Researcher: The target is HigA from Burkholderiales, the antitoxin to HigB. The site spans its N-terminal loop, neighbouring helices and the loops beside them, and the binder is a 92-residue minibinder.

Target sequence: MTRMHNPPHPGEVLREYLGDVTVTDAAIRLGVGRVTLQRIVTGAAGISSDMAYRLGAAFGTSPELWAGMQLQYDLHQAGKIKRPKIERIAA

Starting binder: FGPPKKMEKSAAKLIEWLLVTFPPLGLNDAAEELRELWEIAKKTDDIEYIKKKGKELVKKYGKDAGVVVYLVVKFMKKRRERLAKKNGIPPQ

In silico complex, binder last:
Amino acid sequence: MTRMHNPPHPGEVLREYLGDVTVTDAAIRLGVGRVTLQRIVTGAAGISSDMAYRLGAAFGTSPELWAGMQLQYDLHQAGKIKRPKIERIAA
Amino acid sequence: FGPPKKMEKSAAKLIEWLLVTFPPLGLNDAAEELRELWEIAKKTDDIEYIKKKGKELVKKYGKDAGVVVYLVVKFMKKRRERLAKKNGIPPQ
């Protein structure tokens, strides 16, 4: 399975997919505050499960598309963090 | 002007990343066909052909595929605009 070395924040996909729709207009349509959506499209905040459902409703896509992008991004970022040795839990 | 390919490289990165996210969602067949479409789109200027094939993929796989198709068409439109400016042809 191929993984990107440096994946973009999923908000970049959202910003690009919005096209000419402004963040202000999209936020109204999504029922959220403009600042909330602005933080997502700039990468300052992630796409929550609630937002994934709102985006799915607004675009006719699955919520899994948006949440899945966020999960992959989060796993990539978390993979950069050092952790102590974690022992296998035997069954 | 920045480099003529900068914006196209950013769009291509989003498309490639989105395609990698499809298999974990159980959309392996969609990812394969969308990648084939993307490879064609990188080598052609025939946007209408890509739109036609994209509509077929959206009918087959749903609106999640439509996000990829939209970005691919947008990439092609940006490339067409860049080449028109480079050749000195006024936009119509």
């Amino acid at each position: 399975m191929t993984r990107m070395h440096n994946p973009p924040h999923p908000g970049e996909v959202l910003r690009e997919y919005l096209g000419d729709v402004t963040v202000t207009d999209a936020a109204i349509r999504l029922g959220v505050g403009r600042v909330t959506l602005q933080r997502i499209v700039t990468g300052a905040a992630g796409i929550s499960s609630d937002m994934a459902y709102r985006l799915g409703a607004a675009f006719g896509t699955s919520p899994e598309l948006w949440a899945g992008m966020q999960l992959q991004y989060d796993l990539h970022q978390a993979g950069k963090i050092k952790r102590p040795k974690i022992e296998r839990i035997a069954a | 002007f920045g480099p003529p390919k900068k914006m196209e490289k950013s769009a291509a990165k989003l498309i490639e990343w989105l395609l990698v996210t499809f298999p974990p969602l159980g959309l392996n067949d969609a990812a394969e066909e969308l990648r084939e479409l993307w490879e064609i789109a990188k080598k052609t200027d025939d946007i209408e052909y890509i739109k036609k094939k994209g509509k077929e993929l959206v009918k087959k796989y749903g609106k999640d595929a439509g996000v990829v198709v939209y970005l691919v068409v947008k990439f092609m439109k940006k490339r067409r605009e860049r080449l028109a400016k480079k050749n000195g042809i006024p936009p119509q």

How do they meet?

Modeller: Every structure and outcome here is computed, and none is measured. Binder helix 1 lies across a largely nonpolar patch that includes target Met4, Pro8, Val13 and Met69. Helix 4 meets target Glu16, Tyr17 and the loop from Gly60 to Ser62. Each trial is compared with the parent sequence, meaning the best design so far.

Researcher: True or false: K13F+Y70H and the parent sequence bind about equally.

Modeller: False; the variant is predicted to bind worse and is set aside. Binder Phe13 still touches target Met4 and Pro8, but loses the lysine's hydrogen bond to the Asn6 backbone. Binder His70 stays against target Tyr17 and adds a bond to its backbone. Either swap could be responsible for the decline.

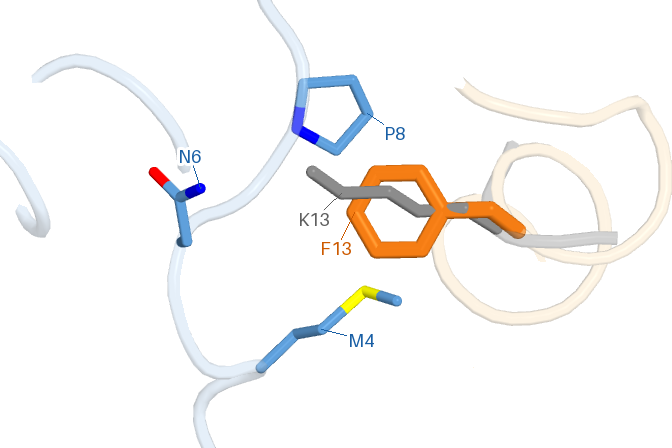
K13F beside target Met4, Asn6 and Pro8, with the old side chain gray, the new one orange and target residues blue. Here and below, any dashes link polar atoms that lie close in one sampled model; the discussion ignores those that don't recur across predictions.

Researcher: Is W17F worth synthesizing if I want tighter binding?

Modeller: Likely yes; predicted binding improves, and this becomes the parent sequence. Binder Phe17 retains target Met4, Pro7, Pro8 and Met69, gives up Tyr73, and reaches Pro10, Val13 and Gln72. Nearby, binder Thr21 now meets target Gly68 and hydrogen bonds to Gln72. The smaller ring seems to settle better into this nonpolar pocket.

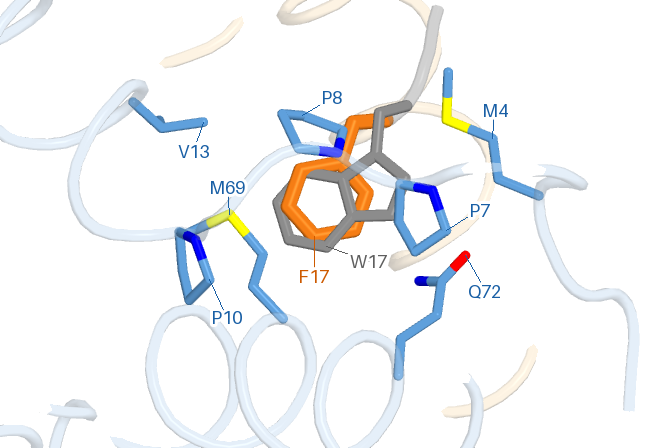
W17F among target Met4, Pro7, Pro8, Pro10, Val13, Met69 and Gln72.

Researcher: Should L14H+V67I be avoided?

Modeller: Yes, modelled binding drops, so neither is kept. Binder His14 preserves the leucine's contacts and adds a hydrogen bond to target Glu16. Binder Ile67 stays on target Tyr17 but trades Leu65 for Trp66. Partly burying a polar ring, or fitting an extra methyl group, may cost more than the new contacts return.

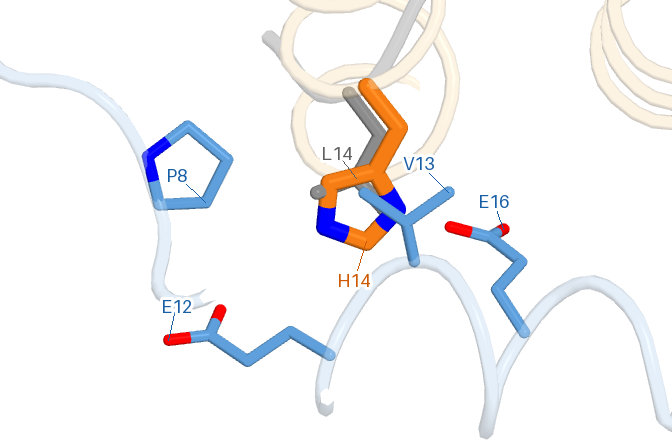
L14H beside target Pro8, Glu12, Val13 and Glu16.

Researcher: With K74R, is binding increased, decreased or unchanged?

Modeller: Essentially unchanged in the prediction, so binder Lys74 stays. Arginine maintains the salt bridge to target Glu16 but loses the hydrogen bond to its backbone, which suggests that either positive side chain serves.

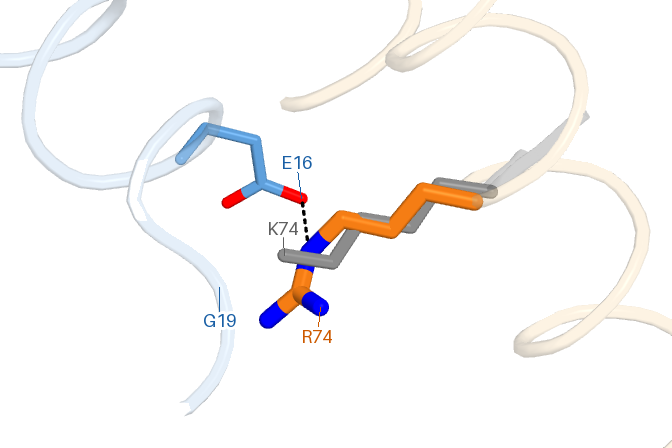
K74R near target Glu16 and Gly19.

Researcher: Would P23I+P24N make a stronger or weaker binder?

Modeller: Stronger, by prediction, and both swaps join the parent sequence. Neither proline has a lasting target contact. Binder Asn24 now rests against target Met1 and Thr2 and hydrogen bonds to the Thr2 backbone, while binder Ile23 only grazes Thr2. Binder Val20 also picks up target Arg3. Removing the prolines may help helix 1 engage the target's N-terminus, though neither swap can be credited alone.

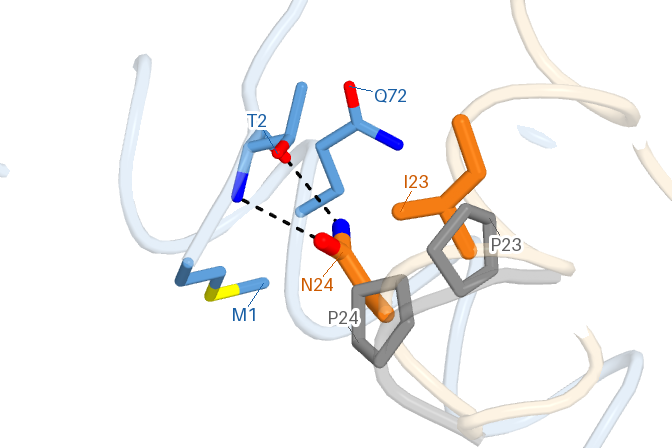
P23I+P24N with target Met1, Thr2 and Gln72.

Researcher: I23L+D64H binds about as well as the parent sequence. True or false?

Modeller: False; it is predicted to bind far worse and is dropped. Binder Asp64 hydrogen bonds to both the side chain and backbone of target Ser62, and histidine loses both bonds. Binder Leu23 loses only a faint touch on target Thr2. A small carboxylate suits a hydroxyl and a backbone amide, so D64H is the likelier cause, although it isn't isolated.

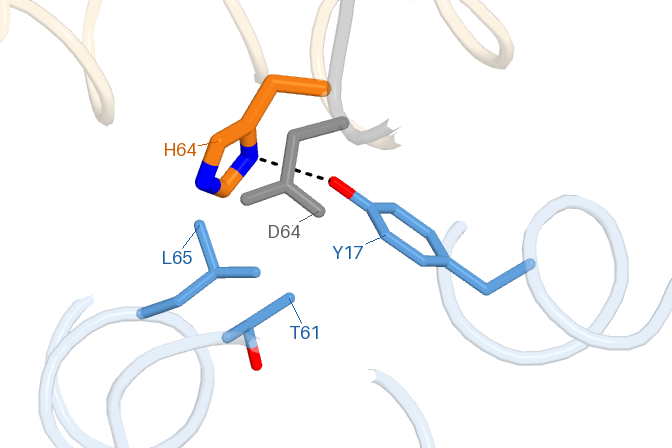
D64H near target Tyr17, Thr61 and Leu65, with the old binder overlaid on the new pose.

Researcher: Is K63Q worth making for higher affinity?

Modeller: Probably not; computed binding looks unchanged, and the lysine remains. Binder Gln63 lies against target Gly60 and Thr61 as before and adds a hydrogen bond to target Tyr17. That bond may merely replace one to water.

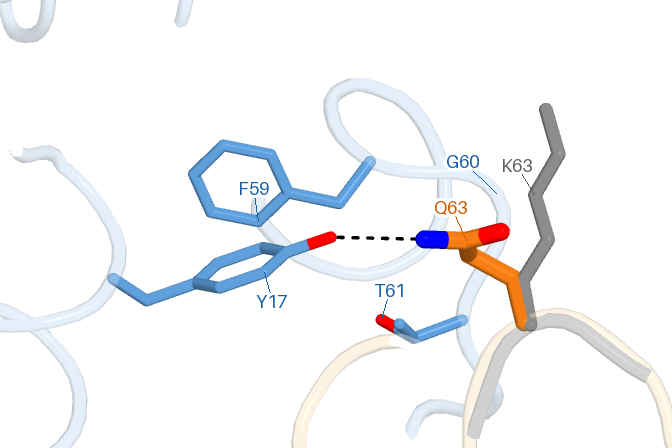
K63Q beside target Tyr17, Phe59, Gly60 and Thr61.

Researcher: Should I steer clear of F17Y+Y70F?

Modeller: Not necessarily; the pair is predicted to be neutral, though it isn't adopted. The new hydroxyl at binder position 17 bonds to the backbones of target Pro8 and Met69, while binder Phe70 still leans on target Tyr17. Both rings keep their packing partners, which may matter more than the hydroxyls, but opposing effects could also cancel.

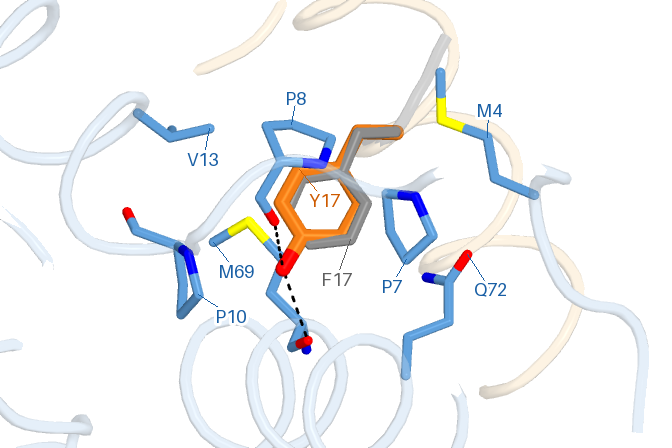
F17Y among target Met4, Pro7, Pro8, Pro10, Val13, Met69 and Gln72.

Researcher: How would you classify the effect of L14Y+E16V on binding?

Modeller: About unchanged as modelled, so the parent sequence stands. Binder Tyr14 covers the same target residues as leucine and adds a hydrogen bond to target Glu12. Binder Val16 touches target Met4, as the glutamate does. Position 14 apparently has room for a ring, at least in this pairing.

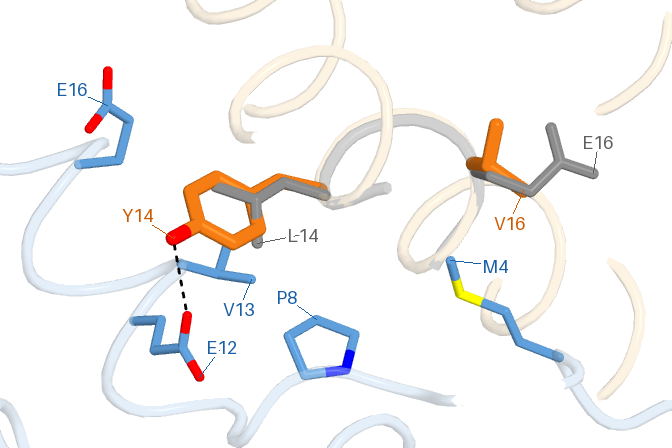
L14Y+E16V with target Met4, Pro8, Glu12, Val13 and Glu16.

Researcher: Would you call the E16L binder stronger or weaker?

Modeller: Neither; expected binding is comparable, and binder Glu16 stays. Both side chains contact only target Met4, so a greasier residue finds no additional partner.

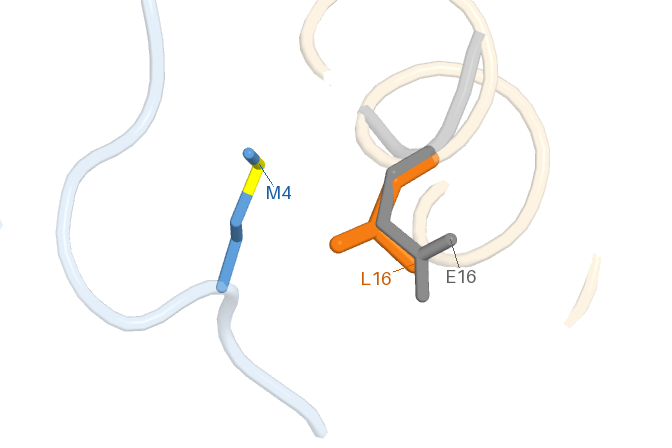
E16L next to target Met4.

Researcher: Suppose I claim that L18F+K63R and the parent sequence bind about equally.

Modeller: The predictions say false; it binds far worse and is discarded. Binder Phe18 adds target Leu65 to its contacts with Val13 and Met69, but binder Leu14 loses target Val13, and binder Val67 loses target Leu65. Binder Arg63 bonds to the backbone of target Phe59 and leaves Thr61. The bulky ring may displace its neighbours, though the arginine could contribute.

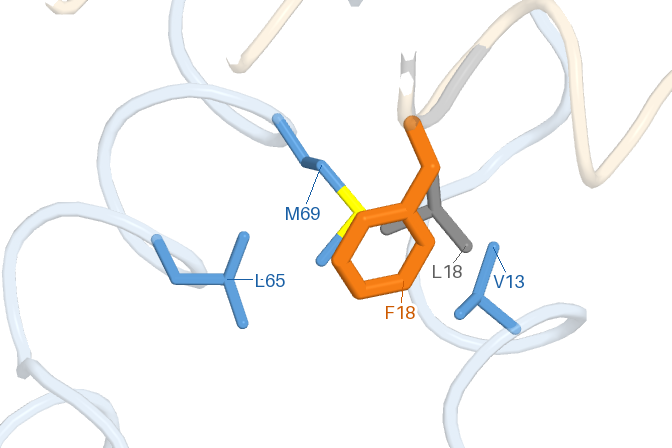
L18F beside target Val13, Leu65 and Met69.

Researcher: Would E16W be worth synthesizing for a tighter complex?

Modeller: Probably not; predicted binding is about the same, so it isn't retained. Even tryptophan at binder position 16 finds only target Met4, suggesting a tolerant spot on the rim of the interface.

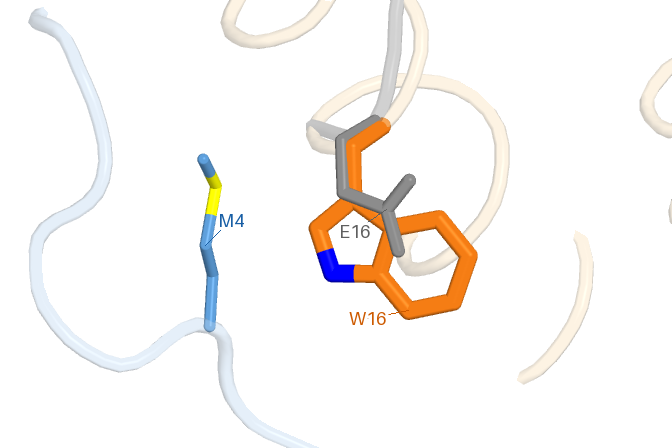
E16W next to target Met4.

Researcher: Is T21V a swap to avoid?

Modeller: Not necessarily; it computes as neutral, and binder Thr21 stays. The similarly shaped valine still sits on target Gly68 and Met69 but cannot hydrogen bond to Gln72. Fit seems to count for more here than that bond.

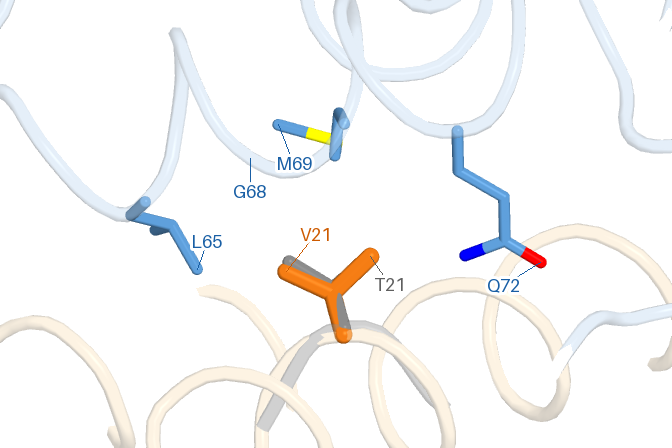
T21V with target Leu65, Gly68, Met69 and Gln72.

Researcher: Does L18F+Y70W leave binding increased, decreased or unchanged?

Modeller: Greatly decreased in the prediction, so the parent sequence holds. Binder Phe18 again reaches target Leu65, and binder Leu14 again loses target Val13. Binder Trp70 keeps target Tyr17 and adds target Glu16. Two large drops sharing L18F point to crowding at position 18, although both include a second swap.

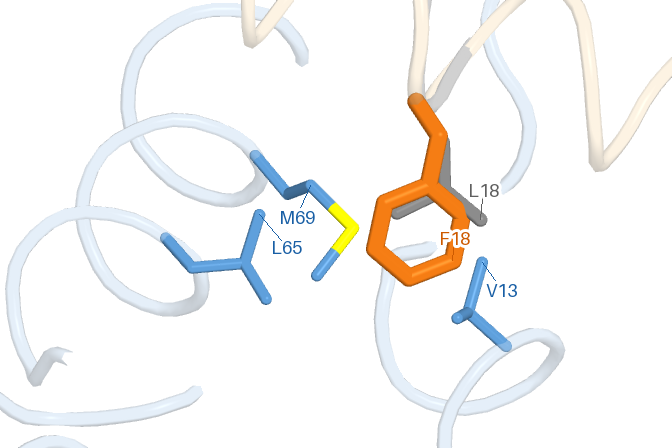
L18F among target Val13, Leu65 and Met69.

Researcher: If L14D+K63I were made, would the binder be stronger or weaker?

Modeller: Much weaker, as predicted, and it goes no further. The variant can't be placed reliably on the target, so its contacts are unknown. Binder Leu14 normally lies against target Pro8, Glu12, Val13 and Glu16. Aspartate would plausibly sacrifice nonpolar packing and repel both glutamates, though a cost from binder Ile63 can't be excluded.

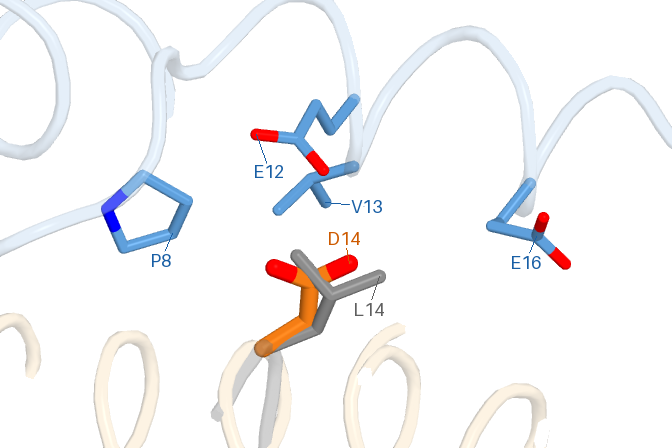
L14D near target Pro8, Glu12, Val13 and Glu16, with the variant overlaid on the earlier design's pose.

Researcher: True or false: V20S binds about as well as the parent sequence.

Modeller: True, according to the predictions, and binder Val20 stays. Serine gives up packing against target Thr2 and Arg3 and instead hydrogen bonds to target Gln72, perhaps an even exchange.

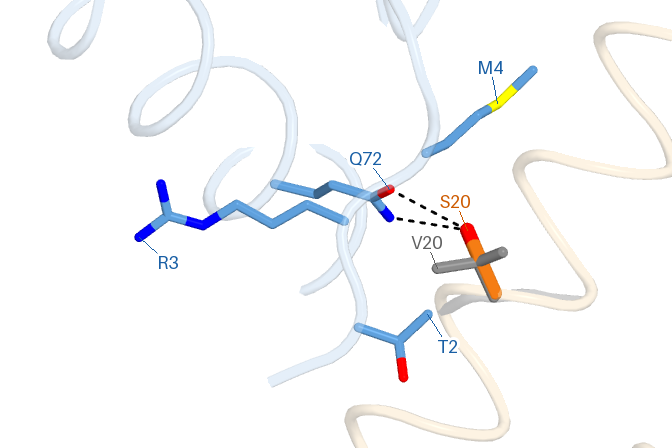
V20S with target Thr2, Arg3, Met4 and Gln72.

Researcher: Does E16V+K63V merit synthesis if tighter binding is the goal?

Modeller: Probably not; modelled binding hardly moves, and neither swap is carried forward. Binder Val16 still meets target Met4, and binder Val63 still meets target Gly60 and Thr61. Neither contact appears to need a charge.

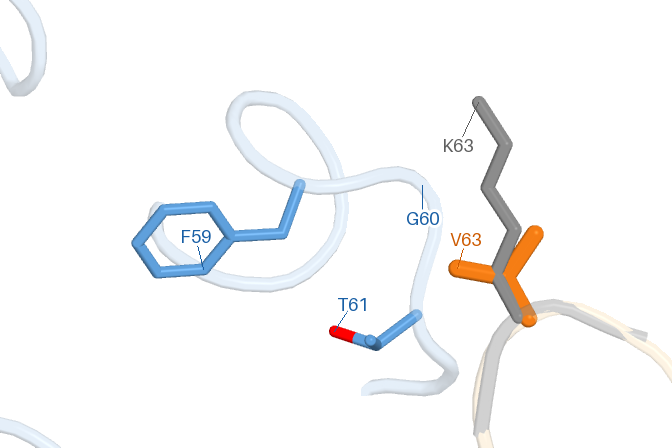
K63V beside target Phe59, Gly60 and Thr61.

Researcher: Should K78A be avoided?

Modeller: Not necessarily; its predicted effect is neutral, and the parent sequence stands. Alanine removes the salt bridge from binder Lys78 to target Glu16. Binder Lys74 pairs with the same glutamate, which may make the second bridge dispensable.

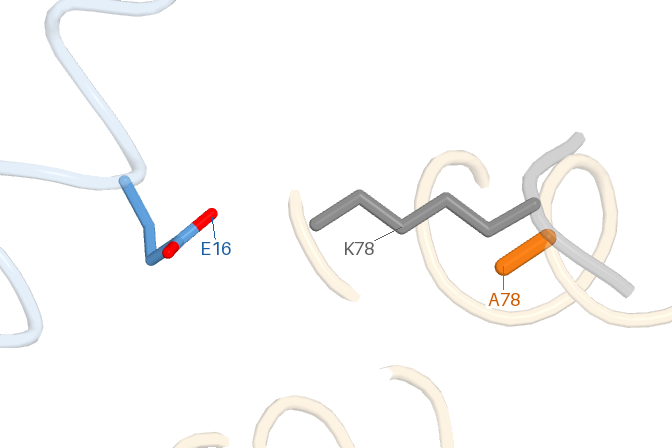
K78A near target Glu16.

Researcher: Which design is best overall?

Modeller: The one carrying W17F+P23I+P24N. It is predicted to bind far better than the start, with a confidently modelled interface.

Its sequence: FGPPKKMEKSAAKLIEFLLVTFINLGLNDAAEELRELWEIAKKTDDIEYIKKKGKELVKKYGKDAGVVVYLVVKFMKKRRERLAKKNGIPPQ

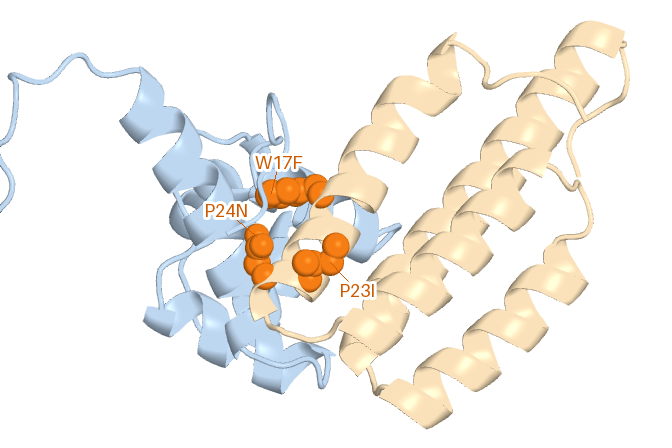
The final complex, with the target pale blue, the binder pale orange and side chains that differ from the start as orange spheres.

Researcher: So what does this target want from a binder?

Modeller: The predictions favor a closely fitted nonpolar face on helix 1. At binder position 17, phenylalanine suits the target's proline- and methionine-lined pocket better than tryptophan, and tyrosine looks acceptable in a paired swap. Beside it, they favor leucine at 18 and leucine, or perhaps tyrosine, at 14, with threonine or valine at 21. Binder Ile23 and Asn24 together are preferred to prolines, with the asparagine bonding to the target's N-terminal backbone.

On helix 4, they favor keeping binder Asp64 against target Ser62. The best design also holds Val67 and an aromatic ring at 70 against target Tyr17, and a positive residue at 74 by target Glu16. Binder positions 16, 20 and 78 tolerate the replacements tried, and 63 accepts glutamine or valine.

The main things to avoid appear to be a bulky ring at binder position 18, a negative charge at 14 and the loss of Asp64, each inferred from paired swaps. An extra hydrogen bond often brings no predicted gain, so preserve the packing first.